How does a binder cover a patch of greasy side chains while also satisfying the charged ones beside it? That is the problem posed by this largely helical site on a DUF2019 domain-containing protein from Rhodopseudomonas. Our binder is a nanobody, and each mutant is built on the running best and compared with it. Nothing here is measured: every structure and every effect on binding is predicted.

Target sequence: MSGTSNSTMTAGELLDRYIELSIQQGTAIDLSDGSQINRLGSKIFRINDELKSRSGDQRRILFGLLSHQNPYVRYNAATSLIRIFPVEARNVLQTIADSKWYPLAGHAGMYLHMLDTRIVNWPKPGSAD

Starting nanobody: QVQLQESGGGLVQAGGSLRLSCAASGNIPRNSISGWYRQAPGKERELVAGITYDGSGFYADSVKGRFTISRDNAKNTVYLQMNSLKPEDTAVYYCAVLNTDEDDFDGPNMYWGQGTQVTVSS

Predicted starting complex, target first:
Amino acid sequence: MSGTSNSTMTAGELLDRYIELSIQQGTAIDLSDGSQINRLGSKIFRINDELKSRSGDQRRILFGLLSHQNPYVRYNAATSLIRIFPVEARNVLQTIADSKWYPLAGHAGMYLHMLDTRIVNWPKPGSAD
Amino acid sequence: QVQLQESGGGLVQAGGSLRLSCAASGNIPRNSISGWYRQAPGKERELVAGITYDGSGFYADSVKGRFTISRDNAKNTVYLQMNSLKPEDTAVYYCAVLNTDEDDFDGPNMYWGQGTQVTVSS
């Protein structure tokens, strides 16, 4: 057992790892290390997917990260929370986009553009019943 | 996982043209957006152009009318055609992809290439 499966980690352990990996990804982005950016992105997505699969969608524990001091942590948390806390996550993305702190501001702007052009009924119709 | 490889950079005289390519080796889902960024020496990296999977492109004001983004779905490749190049276009150009969950459009989504140098001499 050379590594720990996400399925065996507590929500708190997954939160801590999500933060750690997001900070490392930010460093990789600043260094233009595309291979490392992408490898870290895959690890963060697997944590997102594990939390999403747990009863009640445990990604809710990421809510406090929307105000984290590191902008890459805020960005990733917003992507994970966009369907659970859409107003709060969207505000984080918009603030990052408006900051003009590239490259992250550009990603936030592109993501907002994608969300705006997908559907008028986002989230899906009837999901609030 | 998506892996990105930029190519097509080089040295060109002002007024000339270059075509950049960004080839992806993984699947690019239909909800993805591809984009080009650039970073000039001593400046912050900026968004230049983006394109949705269905082919809708958008551009920074500084390049409108001169640059065209396009895609070839059969080759999993996005292109940036750069015409009427100016010395101020000199930068490292980076490809990036937003690769979200296809159904919910959520989750960590940032993927990047390594960059390709474009130098425009006066």
């Amino acid at each position: 057992m050379s590594g720990t499966s996400n399925s065996t980690m507590t929500a708190g352990e997954l939160l801590d790892r999500y933060i750690e990996l997001s900070i490392q990804q930010g460093t990789a982005i600043d260094l233009s290390d595309g291979s490392q950016i992408n490898r870290l992105g895959s690890k963060i997505f697997r944590i997102n997917d594990e939390l999403k699969s747990r009863s009640g969608d445990q990604r809710r524990i990421l809510f406090g990260l929307l105000s984290h001091q590191n902008p890459y942590v805020r960005y990733n948390a917003a992507t994970s929370l966009i369907r659970i806390f859409p107003v709060e996550a969207r505000n984080v993305l918009q603030t990052i986009a408006d900051s003009k702190w590239y490259p992250l501001a550009g990603h936030a702007g592109m993501y907002l553009h994608m969300l705006d052009t997908r559907i008028v009924n986002w989230p899906k119709p009837g999901s609030a019943d | 996982q998506v892996q990105l490889q930029e190519s097509g950079g080089g040295l060109v005289q002002a007024g000339g043209s270059l075509r950049l390519s960004c080839a992806a080796s993984g699947n690019i889902p239909r909800n993805s957006i591809s984009g080009w960024y650039r970073q000039a020496p001593g400046k912050e990296r900026e968004l230049v152009a983006g394109i949705t999977y269905d082919g809708s492109g958008f551009y920074a004001d500084s390049v409108k009318g001169r640059f065209t983004i396009s895609r070839d779905n059969a080759k999993n490749t996005v292109y940036l055609q750069m015409n009427s190049l100016k010395p101020e276009d000199t930068a490292v150009y980076y490809c990036a992809v937003l690769n979200t969950d296809e159904d919910d459009f959520d989750g960590p989504n940032m993927y990047w290439g390594q960059g390709t140098q474009v130098t425009v001499s006066s």

Numbering runs sequentially along each chain, not by an antibody scheme.

## Mutant 1: CDR3 charges

Problem: Binder Asp104 forms salt bridges with target Lys52 and Arg83, and binder Asp106 with target Lys52 and Arg59. Binder Gly107 hydrogen-bonds to target Thr79. Do p.Asp104Glu, p.Asp106Leu and p.Gly107Arg reduce binding?

Solution: Yes, predicted binding falls sharply, and no reliable pose emerges. Losing an acid and crowding the glycine's position could both contribute.

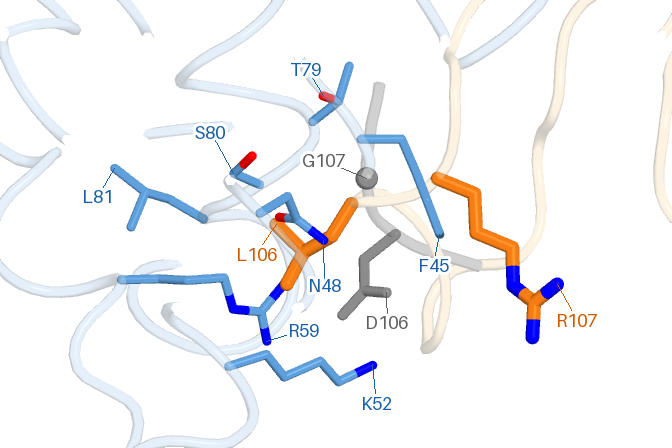
p.Asp106Leu and p.Gly107Arg laid onto the earlier pose, with old side chains gray, new ones orange, and target residues, including Lys52, Arg59 and Thr79, blue. Here and below, any dashes link polar atoms that lie close in one sampled model; some don't hold up in repeat predictions, and the text doesn't count them.

## Mutant 2: Positions 105, 106 and 109

Problem: Binder Phe105 contacts target Tyr111 and Met114, binder Asp106 has its salt bridges, and binder Asn109 hydrogen-bonds to target Tyr75. Do p.Phe105Ile, p.Asp106Glu and p.Asn109Ile improve, impair or maintain binding?

Solution: They likely impair it severely. The complex cannot be modelled with confidence, so contacts offer no explanation.

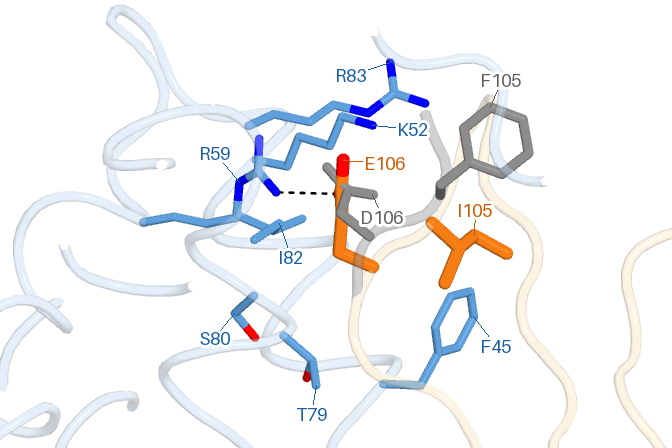
p.Asp106Glu and p.Phe105Ile with target Lys52, Arg59 and Arg83.

## Mutant 3: The base of CDR3

Problem: Binder Ala96 only grazes target His107. Would p.Ala96Ile tighten or loosen the grip?

Solution: Tighten it, by prediction. Binder Ile96 reaches target Met110, and binder Arg45 gains contact with target Ile29. The larger hydrophobic side chain probably fills spare room. This becomes the running best.

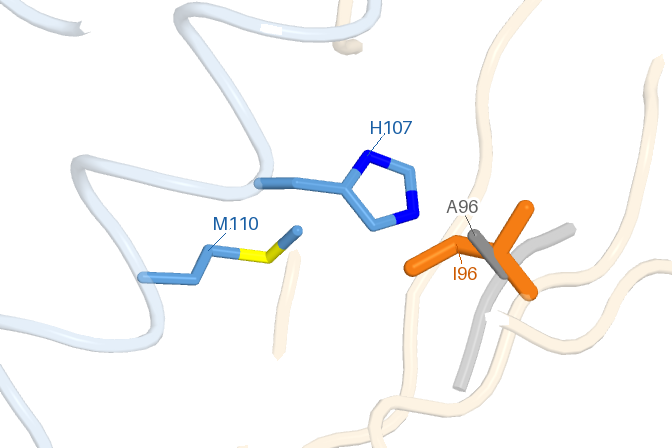
p.Ala96Ile with target His107 and Met110.

## Mutant 4: Two loops

Problem: Binder Asn31 brushes target Met114, binder Phe105 now rests on target Leu115 and Pro125, and binder Gly107 bonds to target Thr79. Do p.Asn31Ser, p.Phe105Ile and p.Gly107Arg reduce binding?

Solution: Yes, the predicted loss is large. Binder Ser31 stays marginal, binder Ile105 finds neighbours including target Ile82 and Trp122, and binder Arg107 trades target Thr79 for a salt bridge with target Asp49. Binder Pro108 leaves target Ile44 and Phe45, suggesting a displaced loop.

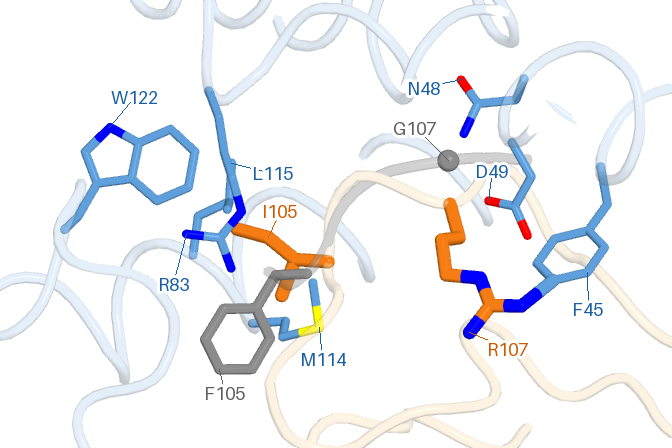
p.Phe105Ile and p.Gly107Arg with target Phe45, Asp49 and Trp122.

## Mutant 5: Glycine 107

Problem: Binder Gly107 holds target Thr79 through backbone hydrogen bonds. Does p.Gly107Arg alone improve, impair or maintain binding?

Solution: It likely impairs it greatly. Those bonds vanish, and the arginine merely skims target Phe45. Having no side chain probably lets glycine bring the backbone close. This mutation could by itself account for the losses in mutants 1 and 4.

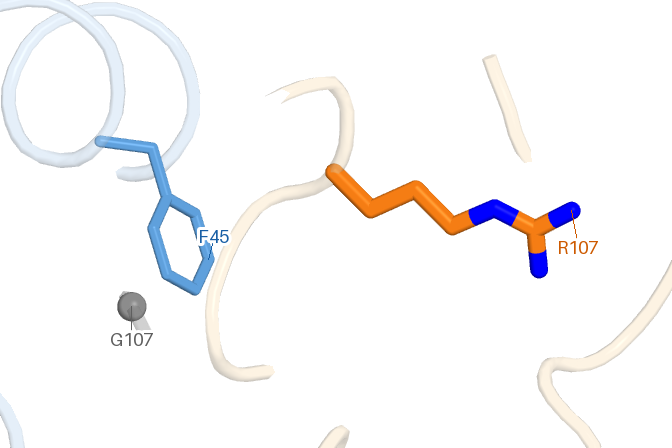
p.Gly107Arg with target Phe45, the old binder laid onto the new pose.

## Mutant 6: Phenylalanine 105

Problem: Binder Phe105 lies against target Leu115 and Pro125, its backbone bonded to target Tyr111. Would p.Phe105Ile tighten or loosen the grip?

Solution: Loosen it, in the model. The backbone bond survives, but the side chain moves to target Arg83 and Trp122. Branched isoleucine seems a poor substitute for the flat ring's packing.

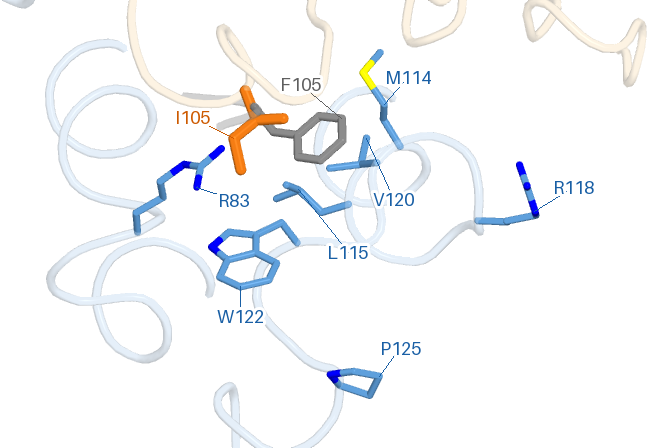
p.Phe105Ile with target Arg83, Leu115, Trp122 and Pro125.

## Mutant 7: The end of CDR3

Problem: Binder Tyr111 leans on target Asn38. Does p.Tyr111Arg reduce binding?

Solution: Yes, predicted binding drops steeply. Arginine keeps that contact and adds a hydrogen bond to target Ser42, but binder Asn109 loses its bond to target Tyr75, and binder Met110 leaves target Leu104. The new bond apparently cannot pay for disturbing the neighbours.

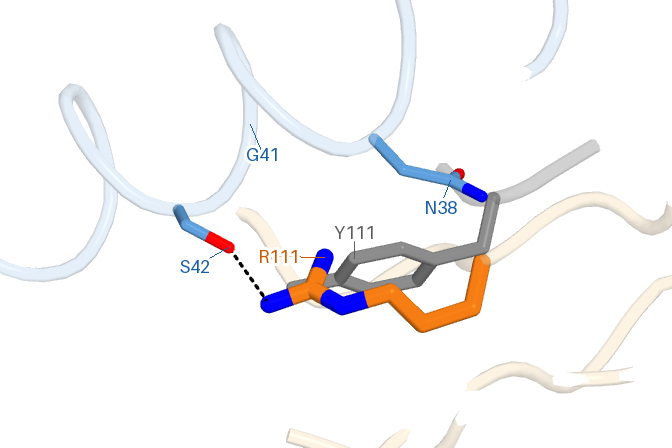
p.Tyr111Arg with target Asn38, Gly41 and Ser42.

## Mutant 8: Proline 108

Problem: Binder Pro108 nestles against target Ile44, Phe45 and Asn48. Does p.Pro108Phe improve, impair or maintain binding?

Solution: It likely impairs it badly. Phenylalanine settles on target Thr79 and Tyr111 instead, while the flanking binder residues lose hydrogen bonding to target Thr79 and Tyr75. Proline's compact, rigid ring probably sets the loop's shape.

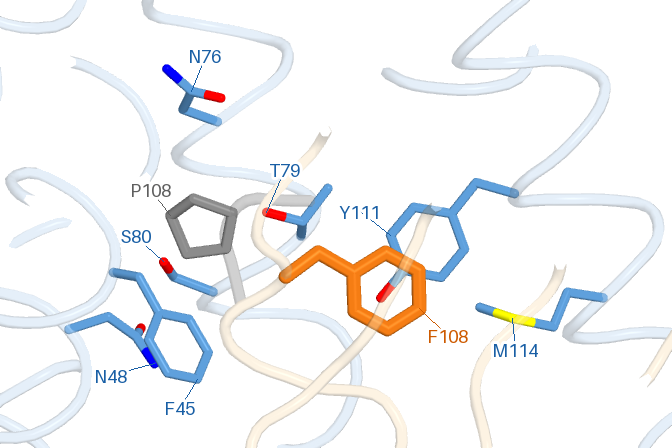
p.Pro108Phe with target Phe45, Asn48, Thr79 and Tyr111.

## Mutant 9: All three loops

Problem: Binder Asn31 and Thr52 scarcely reach target Met114 and His113, respectively, while binder Phe105 sits on target Leu115 and Pro125. Would p.Asn31Gln, p.Thr52Ile and p.Phe105Asp tighten or loosen the grip?

Solution: Tighten it, the prediction says, and the pose shifts. Binder Gln31 meets target Lys124, and binder Ile52 covers target Met114 and Ile119. Binder Asp105 forms a salt bridge with target Lys52, despite the like charge of target Asp49 nearby. Binder Asp103 also pairs with target Arg83, though binder Ile96 loses target Met110.

New packing and charge pairing may both help, but no single mutation can take the credit. All three join the running best.

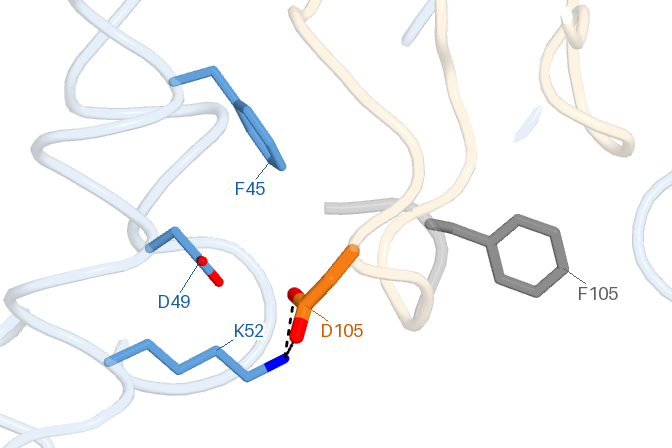
p.Phe105Asp with target Phe45, Asp49 and Lys52, the old binder laid onto the new pose.

## Mutant 10: The binder's methionine 110

Problem: Binder Met110 tucks among target Ile29, Ile37, Tyr75 and His107. Does p.Met110Phe reduce binding?

Solution: Yes, it reduces predicted binding. The ring keeps target Tyr75 and His107 but exchanges both isoleucines for target Gln25 and Leu104. Flexible methionine probably follows this pocket's contours better.

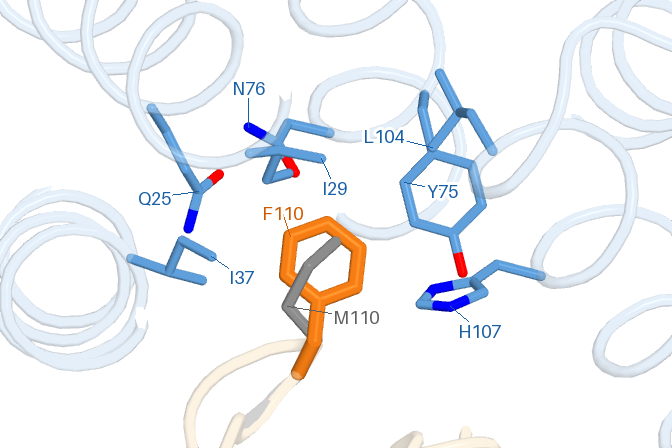
p.Met110Phe with target Ile29, Ile37, Tyr75 and His107.

## Mutant 11: Positions 33, 58 and 106

Problem: Binder Ile33 touches target Met110 and Met114, binder Phe58 touches target Met110, and binder Asp106 now lacks a lasting partner. Do p.Ile33Val, p.Phe58Leu and p.Asp106Glu improve, impair or maintain binding?

Solution: They likely impair it. The valine keeps both methionines and the glutamate stays unengaged, while the leucine switches to target His113. Thinner cover over target Met110 may be responsible, though the mutations are not separated here.

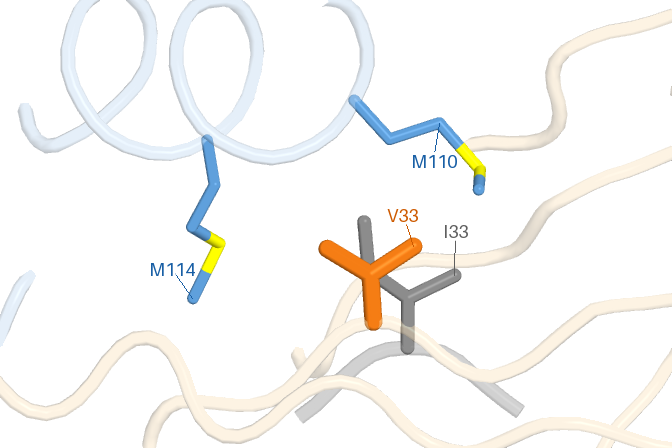
p.Ile33Val with target Met110 and Met114.

## Mutant 12: Aspartate 105

Problem: Binder Asp105 pairs with target Lys52, close to target Asp49. Would p.Asp105Ile tighten or loosen the grip?

Solution: Loosen it greatly, by prediction. The pose shifts, taking the isoleucine to target Tyr111, Met114 and Trp122. Binder Asp106 takes over target Lys52, but binder Ile52 loses target Met114. Aspartate at 105 probably steadies the pose that other contacts depend on.

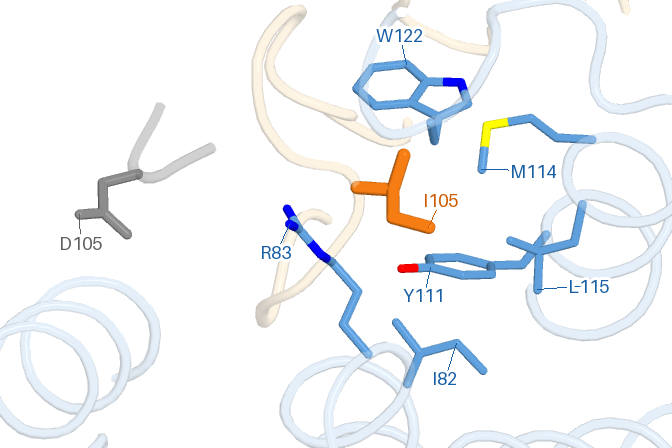
p.Asp105Ile with target Tyr111, Met114 and Trp122, the old binder laid onto the new pose.

## Mutant 13: Glutamine 31

Problem: In CDR1, binder Gln31 rests against target Lys124. Does p.Gln31Arg reduce binding?

Solution: No, predicted binding holds about level. Arginine only brushes target Met114, and binder Glu102 gains target Leu115. The lysine contact appears dispensable, but the running best keeps its glutamine.

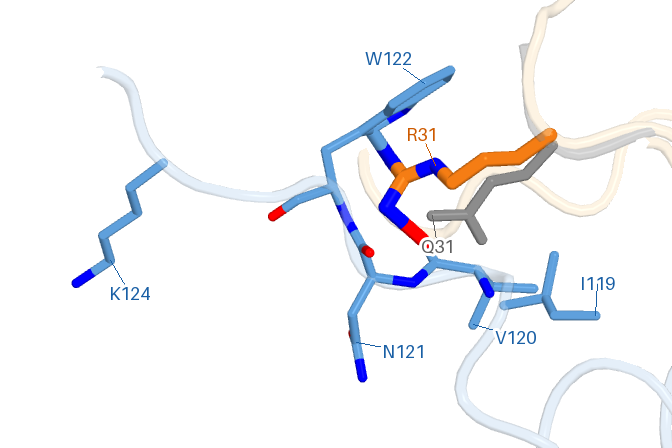
p.Gln31Arg with target Ile119, Trp122 and Lys124.

## Mutant 14: Positions 31, 58 and 110

Problem: Binder Gln31 contacts target Lys124, binder Phe58 contacts target Met110, and the binder's own Met110 fills the pocket by target Tyr75. Do p.Gln31Ser, p.Phe58Leu and p.Met110Phe improve, impair or maintain binding?

Solution: They likely impair it severely, leaving no trustworthy pose to inspect. Since p.Met110Phe is unfavourable alone, it probably contributes.

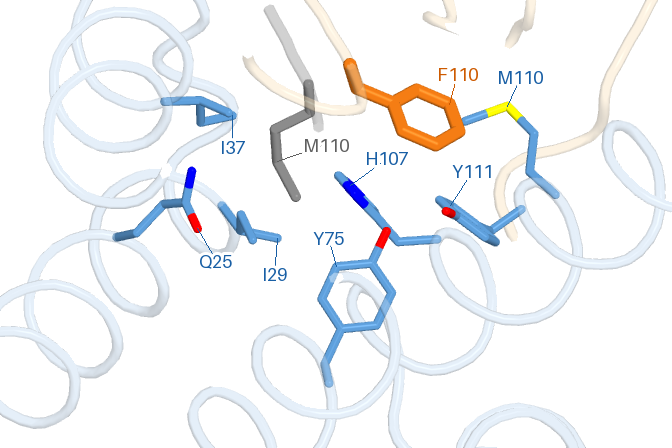
p.Met110Phe with target Gln25, Ile29, Ile37 and Tyr75.

## Mutant 15: Tyrosine 53

Problem: In CDR2, binder Tyr53 makes only glancing contact with target Pro123. Would p.Tyr53Asp tighten or loosen the grip?

Solution: Loosen it, in the model. The aspartate just grazes target Met114, and such faint contacts do not explain the loss.

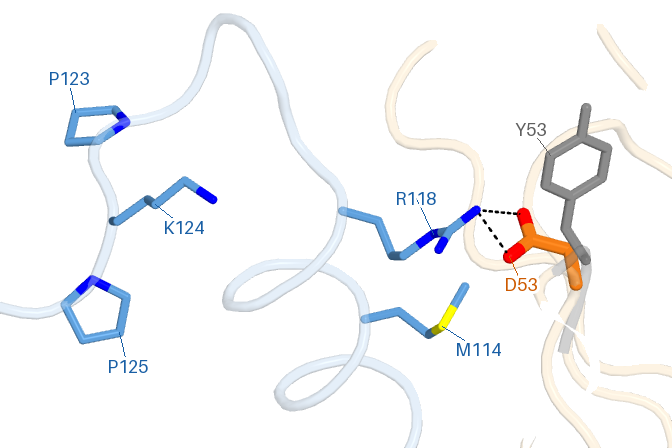
p.Tyr53Asp with target Met114, Arg118 and Pro123.

## Mutant 16: Isoleucine 33

Problem: Binder Ile33 sits against target Met110 and Met114. Does p.Ile33Phe reduce binding?

Solution: Yes, the computed loss is large. The ring still touches both methionines, but binder Arg45 loses target Ile29 and its salt bridge to target Asp30, and binder Leu98 loses target His107. Extra bulk may prop the interface apart.

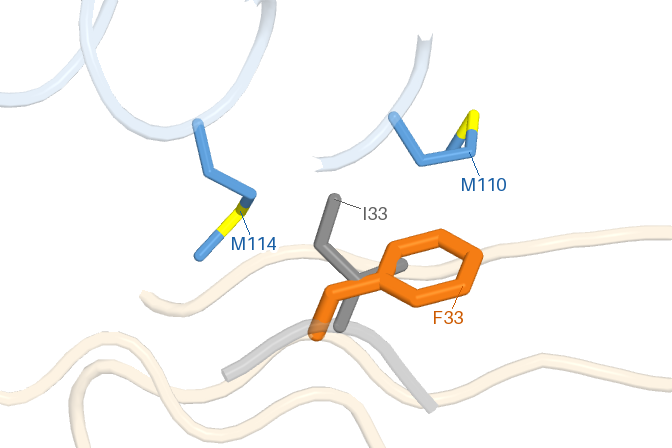
p.Ile33Phe with target Met110 and Met114.

## Mutant 17: Phenylalanine 58

Problem: Binder Phe58 lies over target Met110. Does p.Phe58Thr improve, impair or maintain binding?

Solution: It likely impairs it greatly. Threonine makes no lasting contact, and despite some gains elsewhere, the salt bridges to target Lys52 and Arg83 disappear. A large ring against the methionine probably helps seat the whole nanobody.

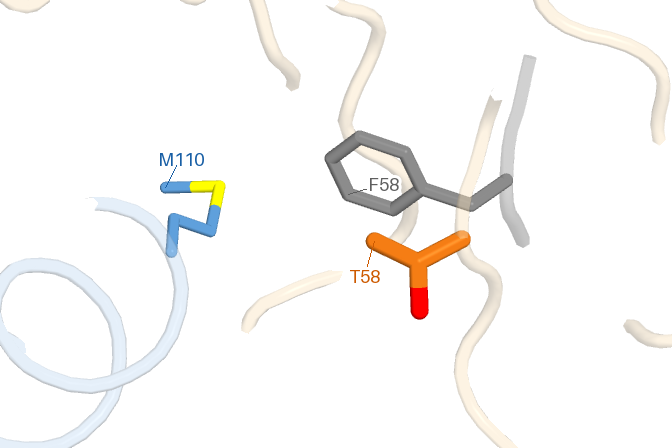
p.Phe58Thr with target Met110.

## What the target wants

The overall best is mutant 9, which carries p.Asn31Gln, p.Thr52Ile, p.Ala96Ile and p.Phe105Asp. Its interface is modelled with confidence, and it is predicted to bind far better than the start.

Final nanobody: QVQLQESGGGLVQAGGSLRLSCAASGNIPRQSISGWYRQAPGKERELVAGIIYDGSGFYADSVKGRFTISRDNAKNTVYLQMNSLKPEDTAVYYCIVLNTDEDDDDGPNMYWGQGTQVTVSS

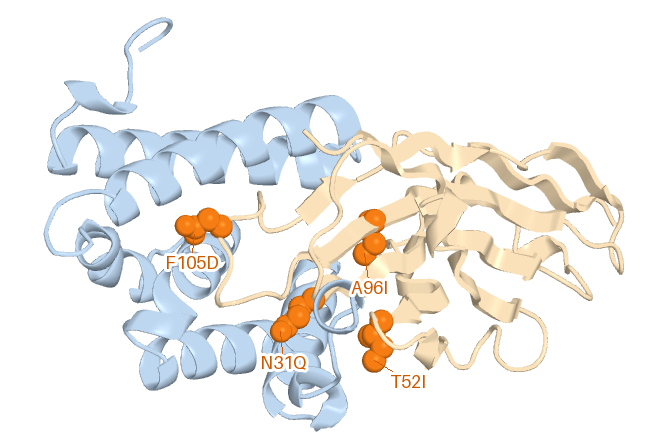
The final complex, with the target pale blue, the binder pale orange and the mutated side chains as orange spheres.

The predictions favour well-sized hydrophobic cover over target Met110 and Met114, supplied by binder Ile33, Leu47, Ile52, Phe58 and Leu98. Binder Ile96 helps when introduced, although its direct contact does not survive the change of pose.

In CDR3, they favour Gly107 and Pro108, probably for loop shape, followed by flexible methionine at 110 and tyrosine at 111. Acidic binder Asp103 and Asp105 meet target Arg83 and Lys52. The framework also takes part: binder Tyr37 and Trp112 lie against target Pro103 and His107, and binder Arg45 pairs with target Asp30, though no mutant tests these positions.

Binder position 31 tolerates arginine. Elsewhere the predictions argue against arginine at 107 or 111, phenylalanine at 33, 108 or 110, isoleucine at 105, aspartate at 53 and threonine at 58. Above all, they favour judging a mutation across the whole interface, because a new local contact often comes with losses farther away.